The antibody in this walk-through covers one face of the bacterial molybdopterin synthase sulfur carrier subunit: a largely hydrophobic patch of β-strands, edged by charged residues, and the neighbouring C-terminal tail, which ends in two glycines. Every structure and effect described here comes from computational prediction, and none has been confirmed by experiment.

Target sequence: MDVLYFAWVRERIGLPKERIETTAATVAELVEELKAREERYEAAFADLSALRVAVDQELTDFDAPLAGVREVAFFPPMTGG

Starting antibody Fv: VH: QVQLQESGPGLVKPSETLSLTCTVSGFSIDDDFWHWVRQAPGKGLEWLGVILNEKYAFYNTPFTSRLTISVDTSKNQFSLKLSSVTAADTAVYYCARGGDDGEDHWGQGTLVTVSS VL: EIVLTQSPDFQSVTPKEKVTITCRASQSVDDYLHWYQQKPDQSPKLLIKHVSTLESGIPSRFSGSGSGTDFTLTINSLEAEDAATYYCQQSYGGYITFGQGTKLEIK

Structure prediction before any mutation:
């Protein structure tokens, strides 16, 4: 699946987008996989209350299922610079 | 300095499409969150939606069937189209820039009147 | 939907008085609560972000407090130029909502 990063999440990860192969069942499990990769991912995902997620362009929560999902996007709440 | 300016027709006939453009200067439109907010005469502020890029737009629930927000990065502009308008859509329309700190930069607003 | 209810809807105030406006959220918005001022025929202007942080250029007579569901905007010595409508706004949920507004007028 594709994983997209916006705003300060993109700046901390250092990429706007990447292709991820995963067996995670939910967004929360995917986040734990990402956090285990490198310190920049752990830093970006340290506080999920500061993040929002869309699954296949639909705004949702971190317990959303990933079966059949083509892309996931992470961004801060819809305000901030 | 970031500046936002609404433009478009001030008068729209019922059942037609309201179309507005926000021109952004002093900041690249593909680096933040771009909102439309409206205010009916004598009423409060109503959030319409936000766009992050050409694929990611989110709309307030009452507007999901009628509202489209789009971006033109070559012109550094984002736009609003609201279809099937009625007199209830008469309002001042604002564009705004904002992330998680609230809407920090606002346009001056443009009045759109829906009338026969 | 997160509903924000402001109180009062309207207040007529005398200069130099302390003014308090409240905002109550229908569910916790953590600290994603902001305050705007809107003068007649003007765009809204951000006053306070994240409950208590004054935006640059905002006079120190404005302050904010609260957490979770109960928030307060305070004007500690009202000036005539503060006659305006004040809105709280949450950015915690997936969708943004505003309070219904509080109009302040000068006696």
């Amino acid at each position: 699946m594709d994983v997209l990063y916006f705003a300060w999440v993109r700046e901390r990860i250092g990429l706007p987008k990447e292709r991820i192969e995963t067996t995670a069942a939910t967004v929360a499990e995917l986040v734990e996989e990402l956090k285990a990769r490198e310190e920049r991912y752990e830093a970006a995902f340290a506080d999920l209350s500061a993040l929002r997620v869309a699954v296949d362009q639909e705004l949702t929560d971190f317990d959303a299922p990933l079966a059949g999902v083509r892309e996931v996007a992470f961004f801060p709440p819809m305000t901030g610079g | 300095q970031v500046q936002l300016q609404e433009s478009g027709p001030g008068l729209v006939k019922p059942s037609e499409t309201l179309s507005l453009t926000c021109t952004v200067s002093g900041f690249s439109i593909d680096d933040d969150f771009w909102h439309w907010v409206r205010q009916a005469p004598g009423k409060g502020l109503e959030w319409l939606g936000v766009i992050l890029n050409e694929k990611y737009a989110f709309y307030n629930t009452p507007f999901t069937s009628r509202l489209t927000i789009s971006v033109d990065t070559s012109k550094n502009q984002f736009s609003l189209k609201l279809s099937s308008v009625t007199a209830a859509d008469t309002a001042v329309y604002y564009c705004a820039r904002g992330g998680d700190d609230g809407e920090d930069h606002w346009g001056q607003g443009t009045l759109v009147t829906v009338s026969s | 939907e997160i509903v924000l209810t402001q109180s009062p809807d309207f207040q007529s105030v005398t200069p130099k008085e302390k003014v308090t406006i409240t905002c109550r959220a229908s569910q916790s918005v953590d600290d994603y609560l902001h305050w705007y001022q809107q003068k007649p025929d003007q765009s809204p202007k951000l006053l306070i972000k994240h409950v208590s942080t004054l935006e640059s250029g905002i006079p120190s007579r404005f302050s904010g407090s609260g957490s979770g569901t109960d928030f307060t905007l305070t004007i500690n010595s009202l000036e005539a130029e503060d006659a305006a409508t004040y809105y709280c706004q949450q950015s915690y949920g997936g969708y943004i909502t505003f309070g219904q507004g509080t109009k302040l007028e000068i006696k």

Numbering is sequential along each chain and follows no antibody scheme. At the outset, heavy-chain CDR-H2 lies over the target's strands around F6, E71 and F75, while both chains meet the target's tail between P76 and G80. Each step makes replacements in the current lead, the best design so far, and is compared with it.

## Step 1: heavy-chain N53M

Heavy-chain N53M is predicted to impair binding severely. The asparagine, in CDR-H2, rests against target F6, whereas the methionine variant has no reliable modelled placement. Methionine often suits an aromatic neighbour, so the result suggests that this site needs something shorter, or that asparagine helps shape the loop. The starting design remains the current lead.

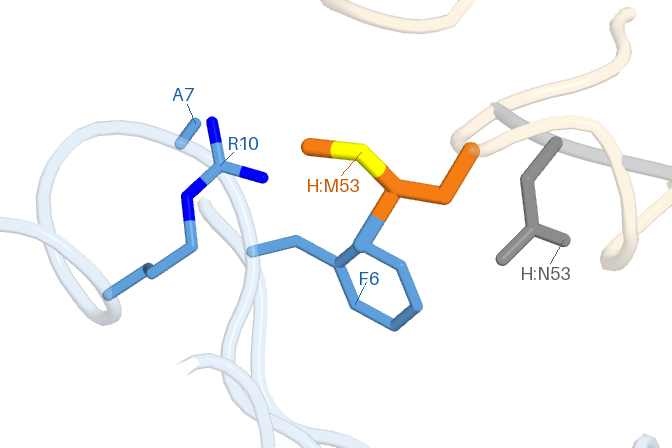
Heavy-chain N53M, with the old side chain in gray, the new one in orange, and target F6, A7 and R10 in blue. The close-ups each come from a single predicted structure, whose polar contacts are dashed; the text counts only contacts that most of the models share.

## Step 2: heavy-chain G99D

For heavy-chain G99D, the predicted effect is about neutral. This CDR-H3 position keeps its backbone hydrogen bond to target T79 but loses the one to G80. Meanwhile, heavy-chain H35 and W106 reach target G81, and light-chain I96 meets target M78. The gains and the loss may cancel, and glycine stays.

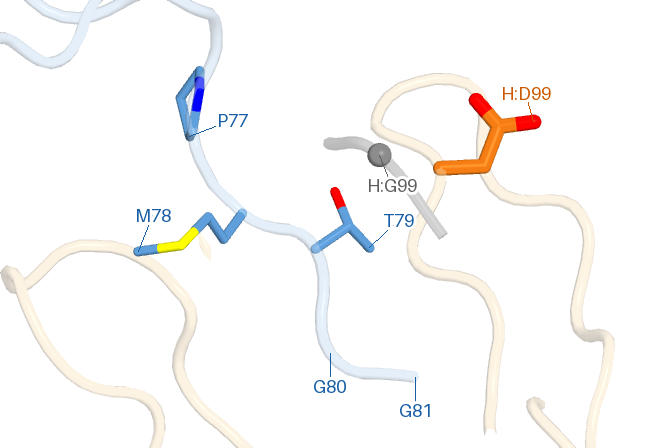
Heavy-chain G99D beside the target's tail, P77 through G81.

## Step 3: heavy-chain D30W/light-chain Y32H

Together, heavy-chain D30W/light-chain Y32H have a strongly negative predicted effect. Heavy-chain D30 only grazes target R10, while light-chain Y32 lies against target P77, a favorable pairing of aromatic ring and proline. The variant cannot be placed with confidence and is dropped. The bulky tryptophan, the smaller histidine ring or both could be responsible.

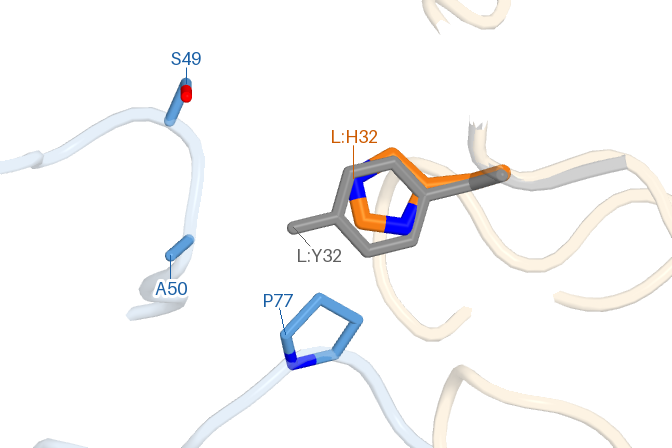
Light-chain Y32H near target S49, A50 and P77, with the variant laid onto the earlier design's pose.

## Step 4: heavy-chain F33D

The replacement heavy-chain F33D is predicted to impair binding. The phenylalanine, in CDR-H1, nestles among target F75, P76 and M78. Aspartate instead forms a salt bridge with target R10, and the antibody sits differently on the target. The new charge pair apparently does not repay the lost hydrophobic packing, so phenylalanine is retained.

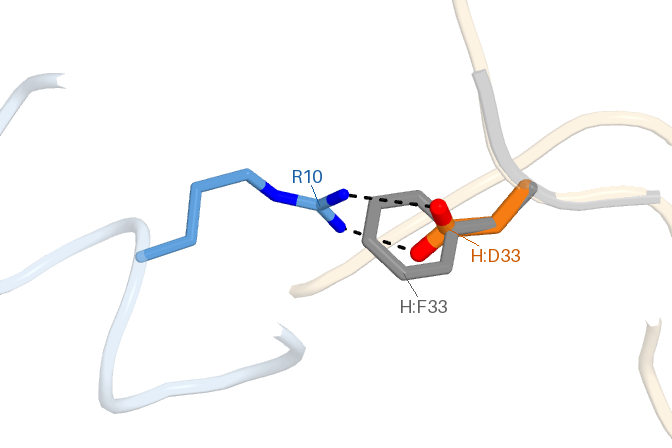
Heavy-chain F33D and target R10, with the old binder laid onto the new pose.

## Step 5: heavy-chain D100Q

Heavy-chain D100Q leaves predicted binding essentially unchanged. The aspartate's backbone hydrogen bond to target T79 gives way to glutamine packing against target W8 and P76, and light-chain S91 stops packing against T79. This looks like an even trade for CDR-H3, and the replacement is not adopted.

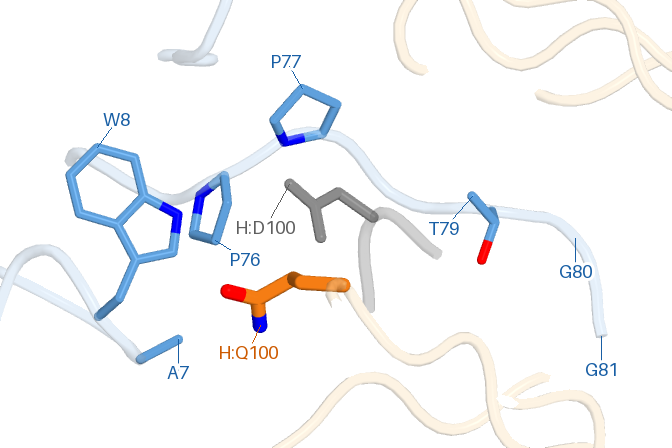
Heavy-chain D100Q with target A7, W8, P76, P77 and T79 through G81.

## Step 6: heavy-chain F58M

With heavy-chain F58M, the predicted effect is strongly negative. The CDR-H2 phenylalanine spans target L59, F75 and M78, linking the strand patch to the tail. With methionine, no trustworthy complex emerges. Both residues are hydrophobic, so the ring's broad, rigid shape probably matters. The current lead is unchanged.

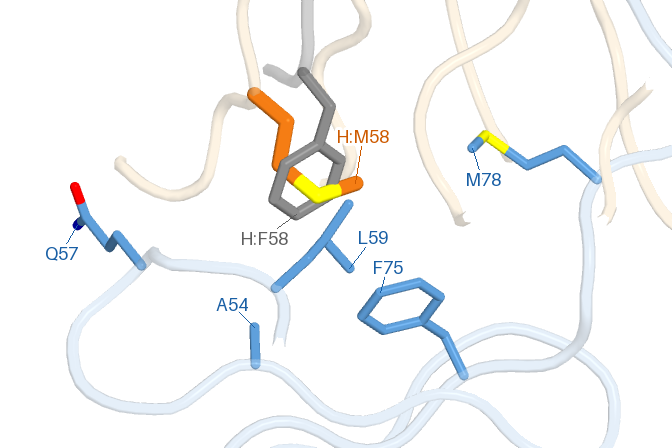
Heavy-chain F58M among target A54, Q57, L59, F75 and M78.

## Step 7: heavy-chain D32G/D104T

Heavy-chain D32G/D104T is predicted to improve binding greatly, and it becomes the current lead. Neither aspartate touches the target consistently, nor does the new glycine, but the CDR-H3 threonine settles against target G81. Heavy-chain D100 also gains a hydrogen bond to the backbone of target W8, while heavy-chain F33 loses target F75.

Removing negative charge near the target's terminal carboxylate may help, and glycine may let CDR-H1 relax. Because the replacements arrive together, neither can take the credit alone.

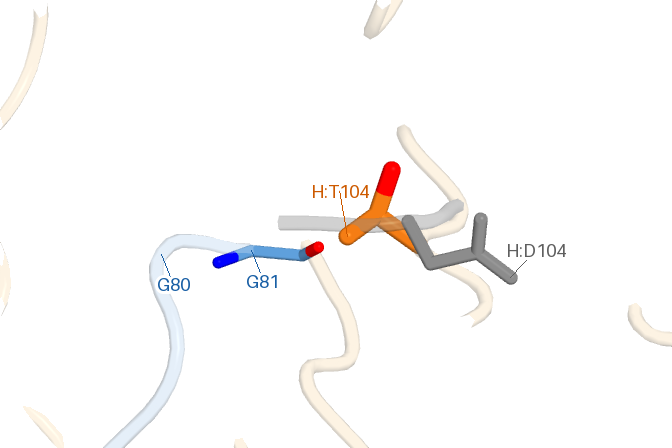
Heavy-chain D104T next to target G80 and G81.

## Step 8: light-chain I96N

The predicted effect of light-chain I96N is positive, and it joins the current lead. The CDR-L3 isoleucine only skims the tail. Asparagine hydrogen-bonds to the backbone of target M78 and G80 and lies against T79. Light-chain H34 and Y36 now meet target T79 and G81, respectively, and light-chain Q89 bonds to the backbone of target G80. A glycine-rich tail offers mostly backbone, which plausibly makes an amide a better partner than a hydrocarbon.

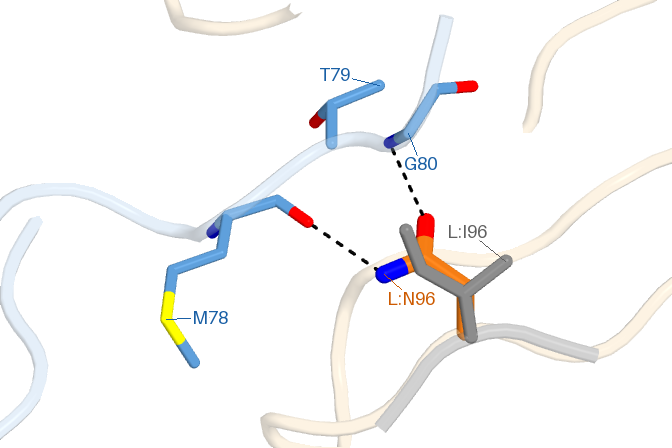
Light-chain I96N alongside target M78, T79 and G80.

## Step 9: heavy-chain L52D

Heavy-chain L52D has a large negative predicted effect and is discarded. The CDR-H2 leucine fits against target F6, F75 and M78, while the aspartate variant finds no dependable position. The likely reason is that a carboxylate must shed water to enter this nonpolar patch and finds no polar partner there.

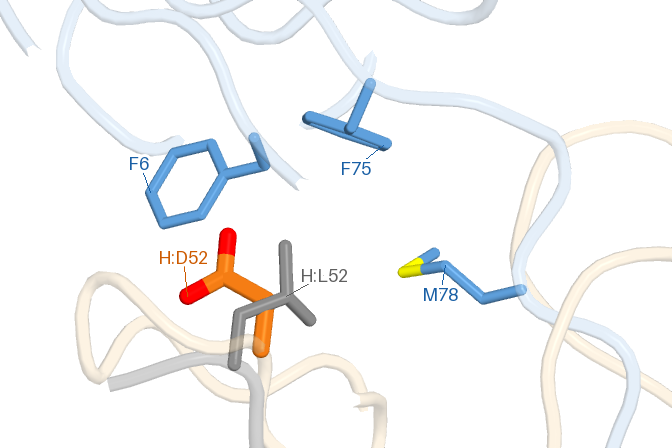
Heavy-chain L52D with target F6, F75 and M78, the variant laid onto the earlier design's pose.

## Step 10: heavy-chain D100E/light-chain S91R

The pair heavy-chain D100E/light-chain S91R is predicted to impair binding sharply. Glutamate keeps a hydrogen bond to target W8 and contact with P76, but no longer packs against W8. Arginine gives up the serine's hydrogen bond and packing with target T79 and touches G80 instead. Heavy-chain H35 and V50 also lose contacts with the tail. The long arginine may push the tail aside, though its share is not isolated. Neither replacement is kept.

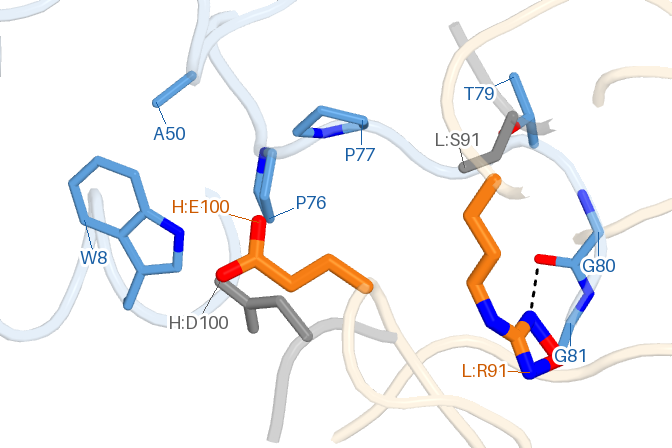
Heavy-chain D100E/light-chain S91R with target residues including W8, P76, T79 and G80.

## Step 11: light-chain S91L

For light-chain S91L, the predicted effect is negative. Leucine still touches target T79 but cannot supply the serine's hydrogen bond. Light-chain H34 also loses target T79, and heavy-chain F58 loses target A54. A small hydroxyl group seems to suit this CDR-L3 site better than hydrophobic bulk, and serine stays.

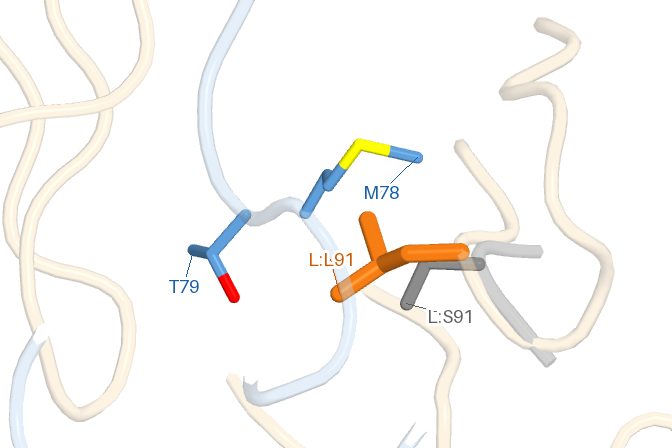
Light-chain S91L beside target M78 and T79.

## Step 12: heavy-chain Y56W

Heavy-chain Y56W is predicted to impair binding. The CDR-H2 tyrosine covers target L4, F6, A54, Q57, E71 and A73, and hydrogen-bonds to E71. Tryptophan keeps most of that footprint and adds target D56, but loses both F6 and the hydrogen bond. The larger ring apparently cannot make up for these losses, so the current lead keeps tyrosine.

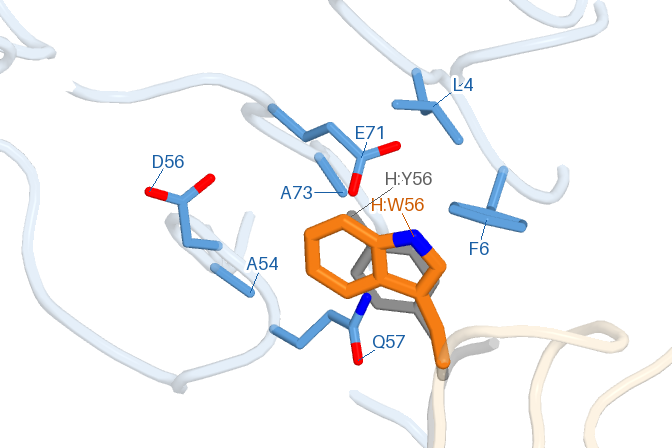
Heavy-chain Y56W over target L4, F6, A54, D56, Q57, E71 and A73.

## Step 13: light-chain S91G/G93L

Light-chain S91G/G93L has a negative predicted effect and is set aside. Glycine merely brushes the tail where serine bonded to target T79, and light-chain Q89 loses its bond to the backbone of target G80. The new leucine makes only glancing contact with target R52 and L59, little more than the glycine it replaces. Loss of the serine hydroxyl would fit step 11, although the leucine may contribute too.

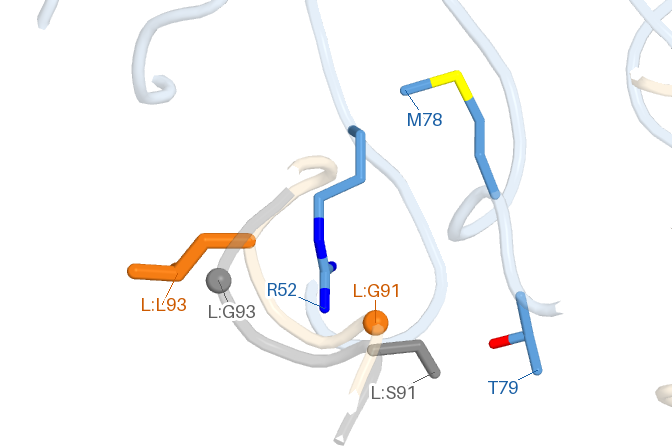
Light-chain S91G/G93L with target R52, M78 and T79.

## Step 14: light-chain Y92F

Predicted binding is about the same after light-chain Y92F. This CDR-L3 residue hydrogen-bonds to target R52 through its backbone, and phenylalanine does likewise, which probably explains why the hydroxyl is dispensable. Heavy-chain D100 stops packing against target W8 without evident cost. The current lead stands.

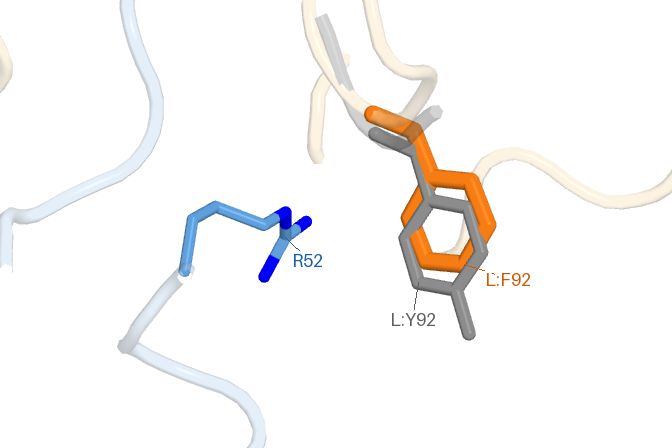
Light-chain Y92F next to target R52.

## Step 15: light-chain Y32D

The replacement light-chain Y32D is predicted to impair binding and is not kept. This CDR-L1 position trades ring packing against target P77 for a salt bridge with target R52, and heavy-chain F58 loses target A54. As in step 4, a new charge pair seems to be worth less than the aromatic contact it displaces.

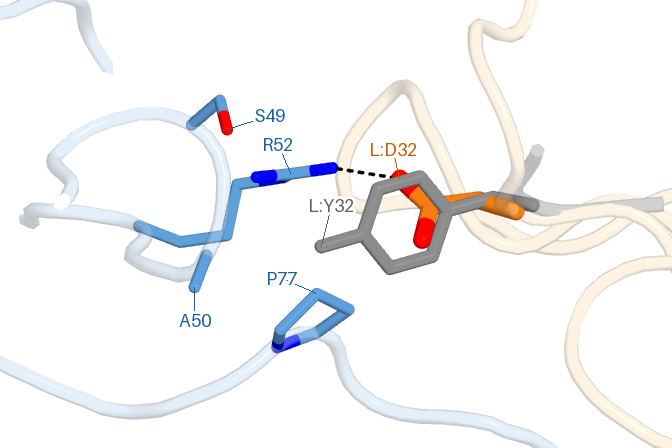
Light-chain Y32D near target S49, A50, R52 and P77.

## Step 16: heavy-chain K55Q/Y56F

With heavy-chain K55Q/Y56F, the predicted effect is negative. The lysine's salt bridge to target E71 disappears, and glutamine bonds through its backbone to target Q57 instead. Phenylalanine retains much of the tyrosine's packing but loses target L4 and the hydrogen bond to E71. Heavy-chain H35 gains contact with target M78. Leaving target E71 without these polar partners is a plausible cause, though the two replacements cannot be separated. Both are dropped.

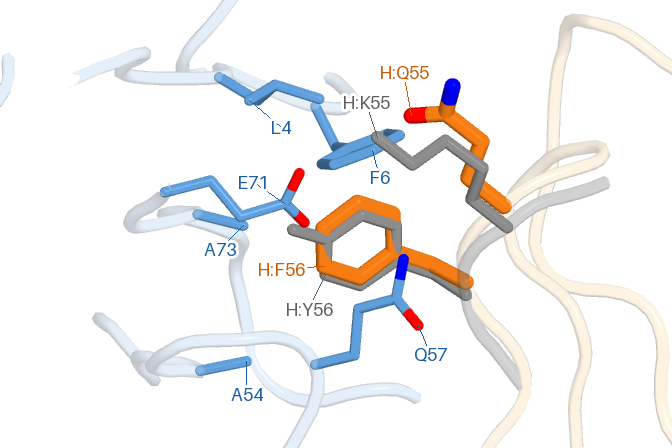
Heavy-chain K55Q/Y56F with target L4, F6, A54, Q57, E71 and A73.

## Step 17: heavy-chain G99D

Heavy-chain G99D, made now in the current lead, is predicted to improve binding and is carried forward. The glycine's backbone bond to target T79 is lost, and aspartate hardly reaches that residue. Elsewhere, heavy-chain W47 bonds to the backbone of target G81, and heavy-chain T104 shifts from target G81 to G80, adding a hydrogen bond to its backbone. Heavy-chain W106 loses target G81, and light-chain Y36 loses a bond to target G80.

The aspartate's own contacts do not explain the gain, which may come from reseating the tail. The same replacement is neutral in step 2, so its value appears to depend on those adopted since.

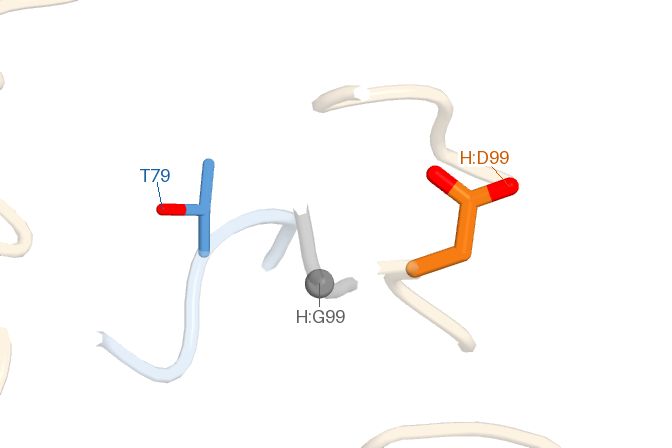
Heavy-chain G99D beside target T79.

## Step 18: heavy-chain D30K

Heavy-chain D30K makes no appreciable difference to predicted binding. Aspartate and lysine alike only graze target R10. Indifference to a charge reversal suggests that this CDR-H1 position lies at the fringe of the interface, and aspartate stays.

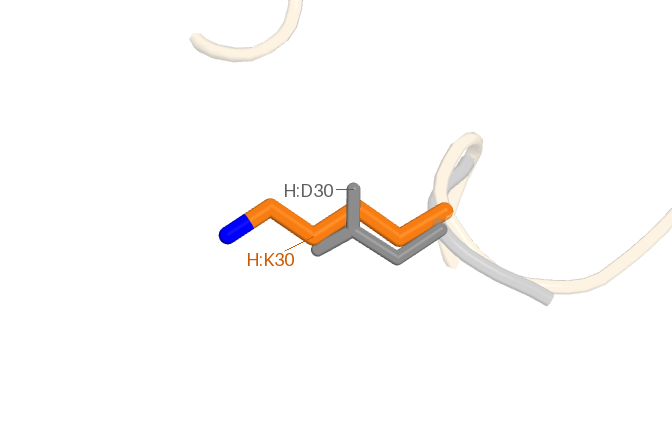
Heavy-chain D30K, with no target residue close enough to be drawn.

## The resulting design

The best design overall comes from step 17 and carries heavy-chain D32G/G99D/D104T and light-chain I96N. It is predicted to bind far better than the starting antibody, and its interface is modelled with confidence.

Final sequence: VH: QVQLQESGPGLVKPSETLSLTCTVSGFSIDDGFWHWVRQAPGKGLEWLGVILNEKYAFYNTPFTSRLTISVDTSKNQFSLKLSSVTAADTAVYYCARGDDDGETHWGQGTLVTVSS VL: EIVLTQSPDFQSVTPKEKVTITCRASQSVDDYLHWYQQKPDQSPKLLIKHVSTLESGIPSRFSGSGSGTDFTLTINSLEAEDAATYYCQQSYGGYNTFGQGTKLEIK

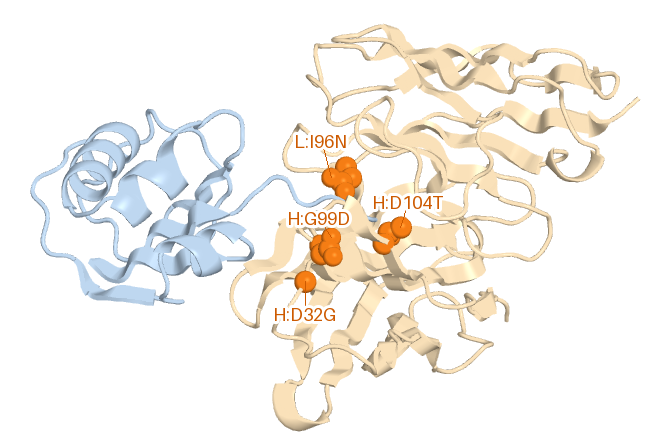
The whole final complex, with the target in pale blue, the binder in pale orange, and the side chains that differ from the start as orange spheres.

## What this target wants

Over the strands and the start of the tail, the predictions favor well-fitted hydrophobic side chains. Heavy-chain L52 and F58 between them cover target F6, L59, F75 and M78, while the rings of heavy-chain F33 and light-chain Y32 meet target P76 and P77. Alongside these, they favor the compact heavy-chain N53 next to target F6, and heavy-chain K55 and Y56 as charged and hydrogen-bonding partners for target E71.

Toward the end of the tail, they favor small polar side chains: light-chain S91 for target T79, and light-chain N96 for the exposed backbone. Heavy-chain T104 fits this pattern, although it is tested only together with heavy-chain G32, and heavy-chain D99 helps only in the later background.

The predictions argue against trading hydrophobic packing for aspartate, even when a salt bridge forms, against changing the ring at heavy-chain Y56 or F58, and against adding bulk or losing the hydroxyl at light-chain S91. What they favor overall is a snug nonpolar cover for the strands, joined to a hydrogen-bonding pocket for the tail.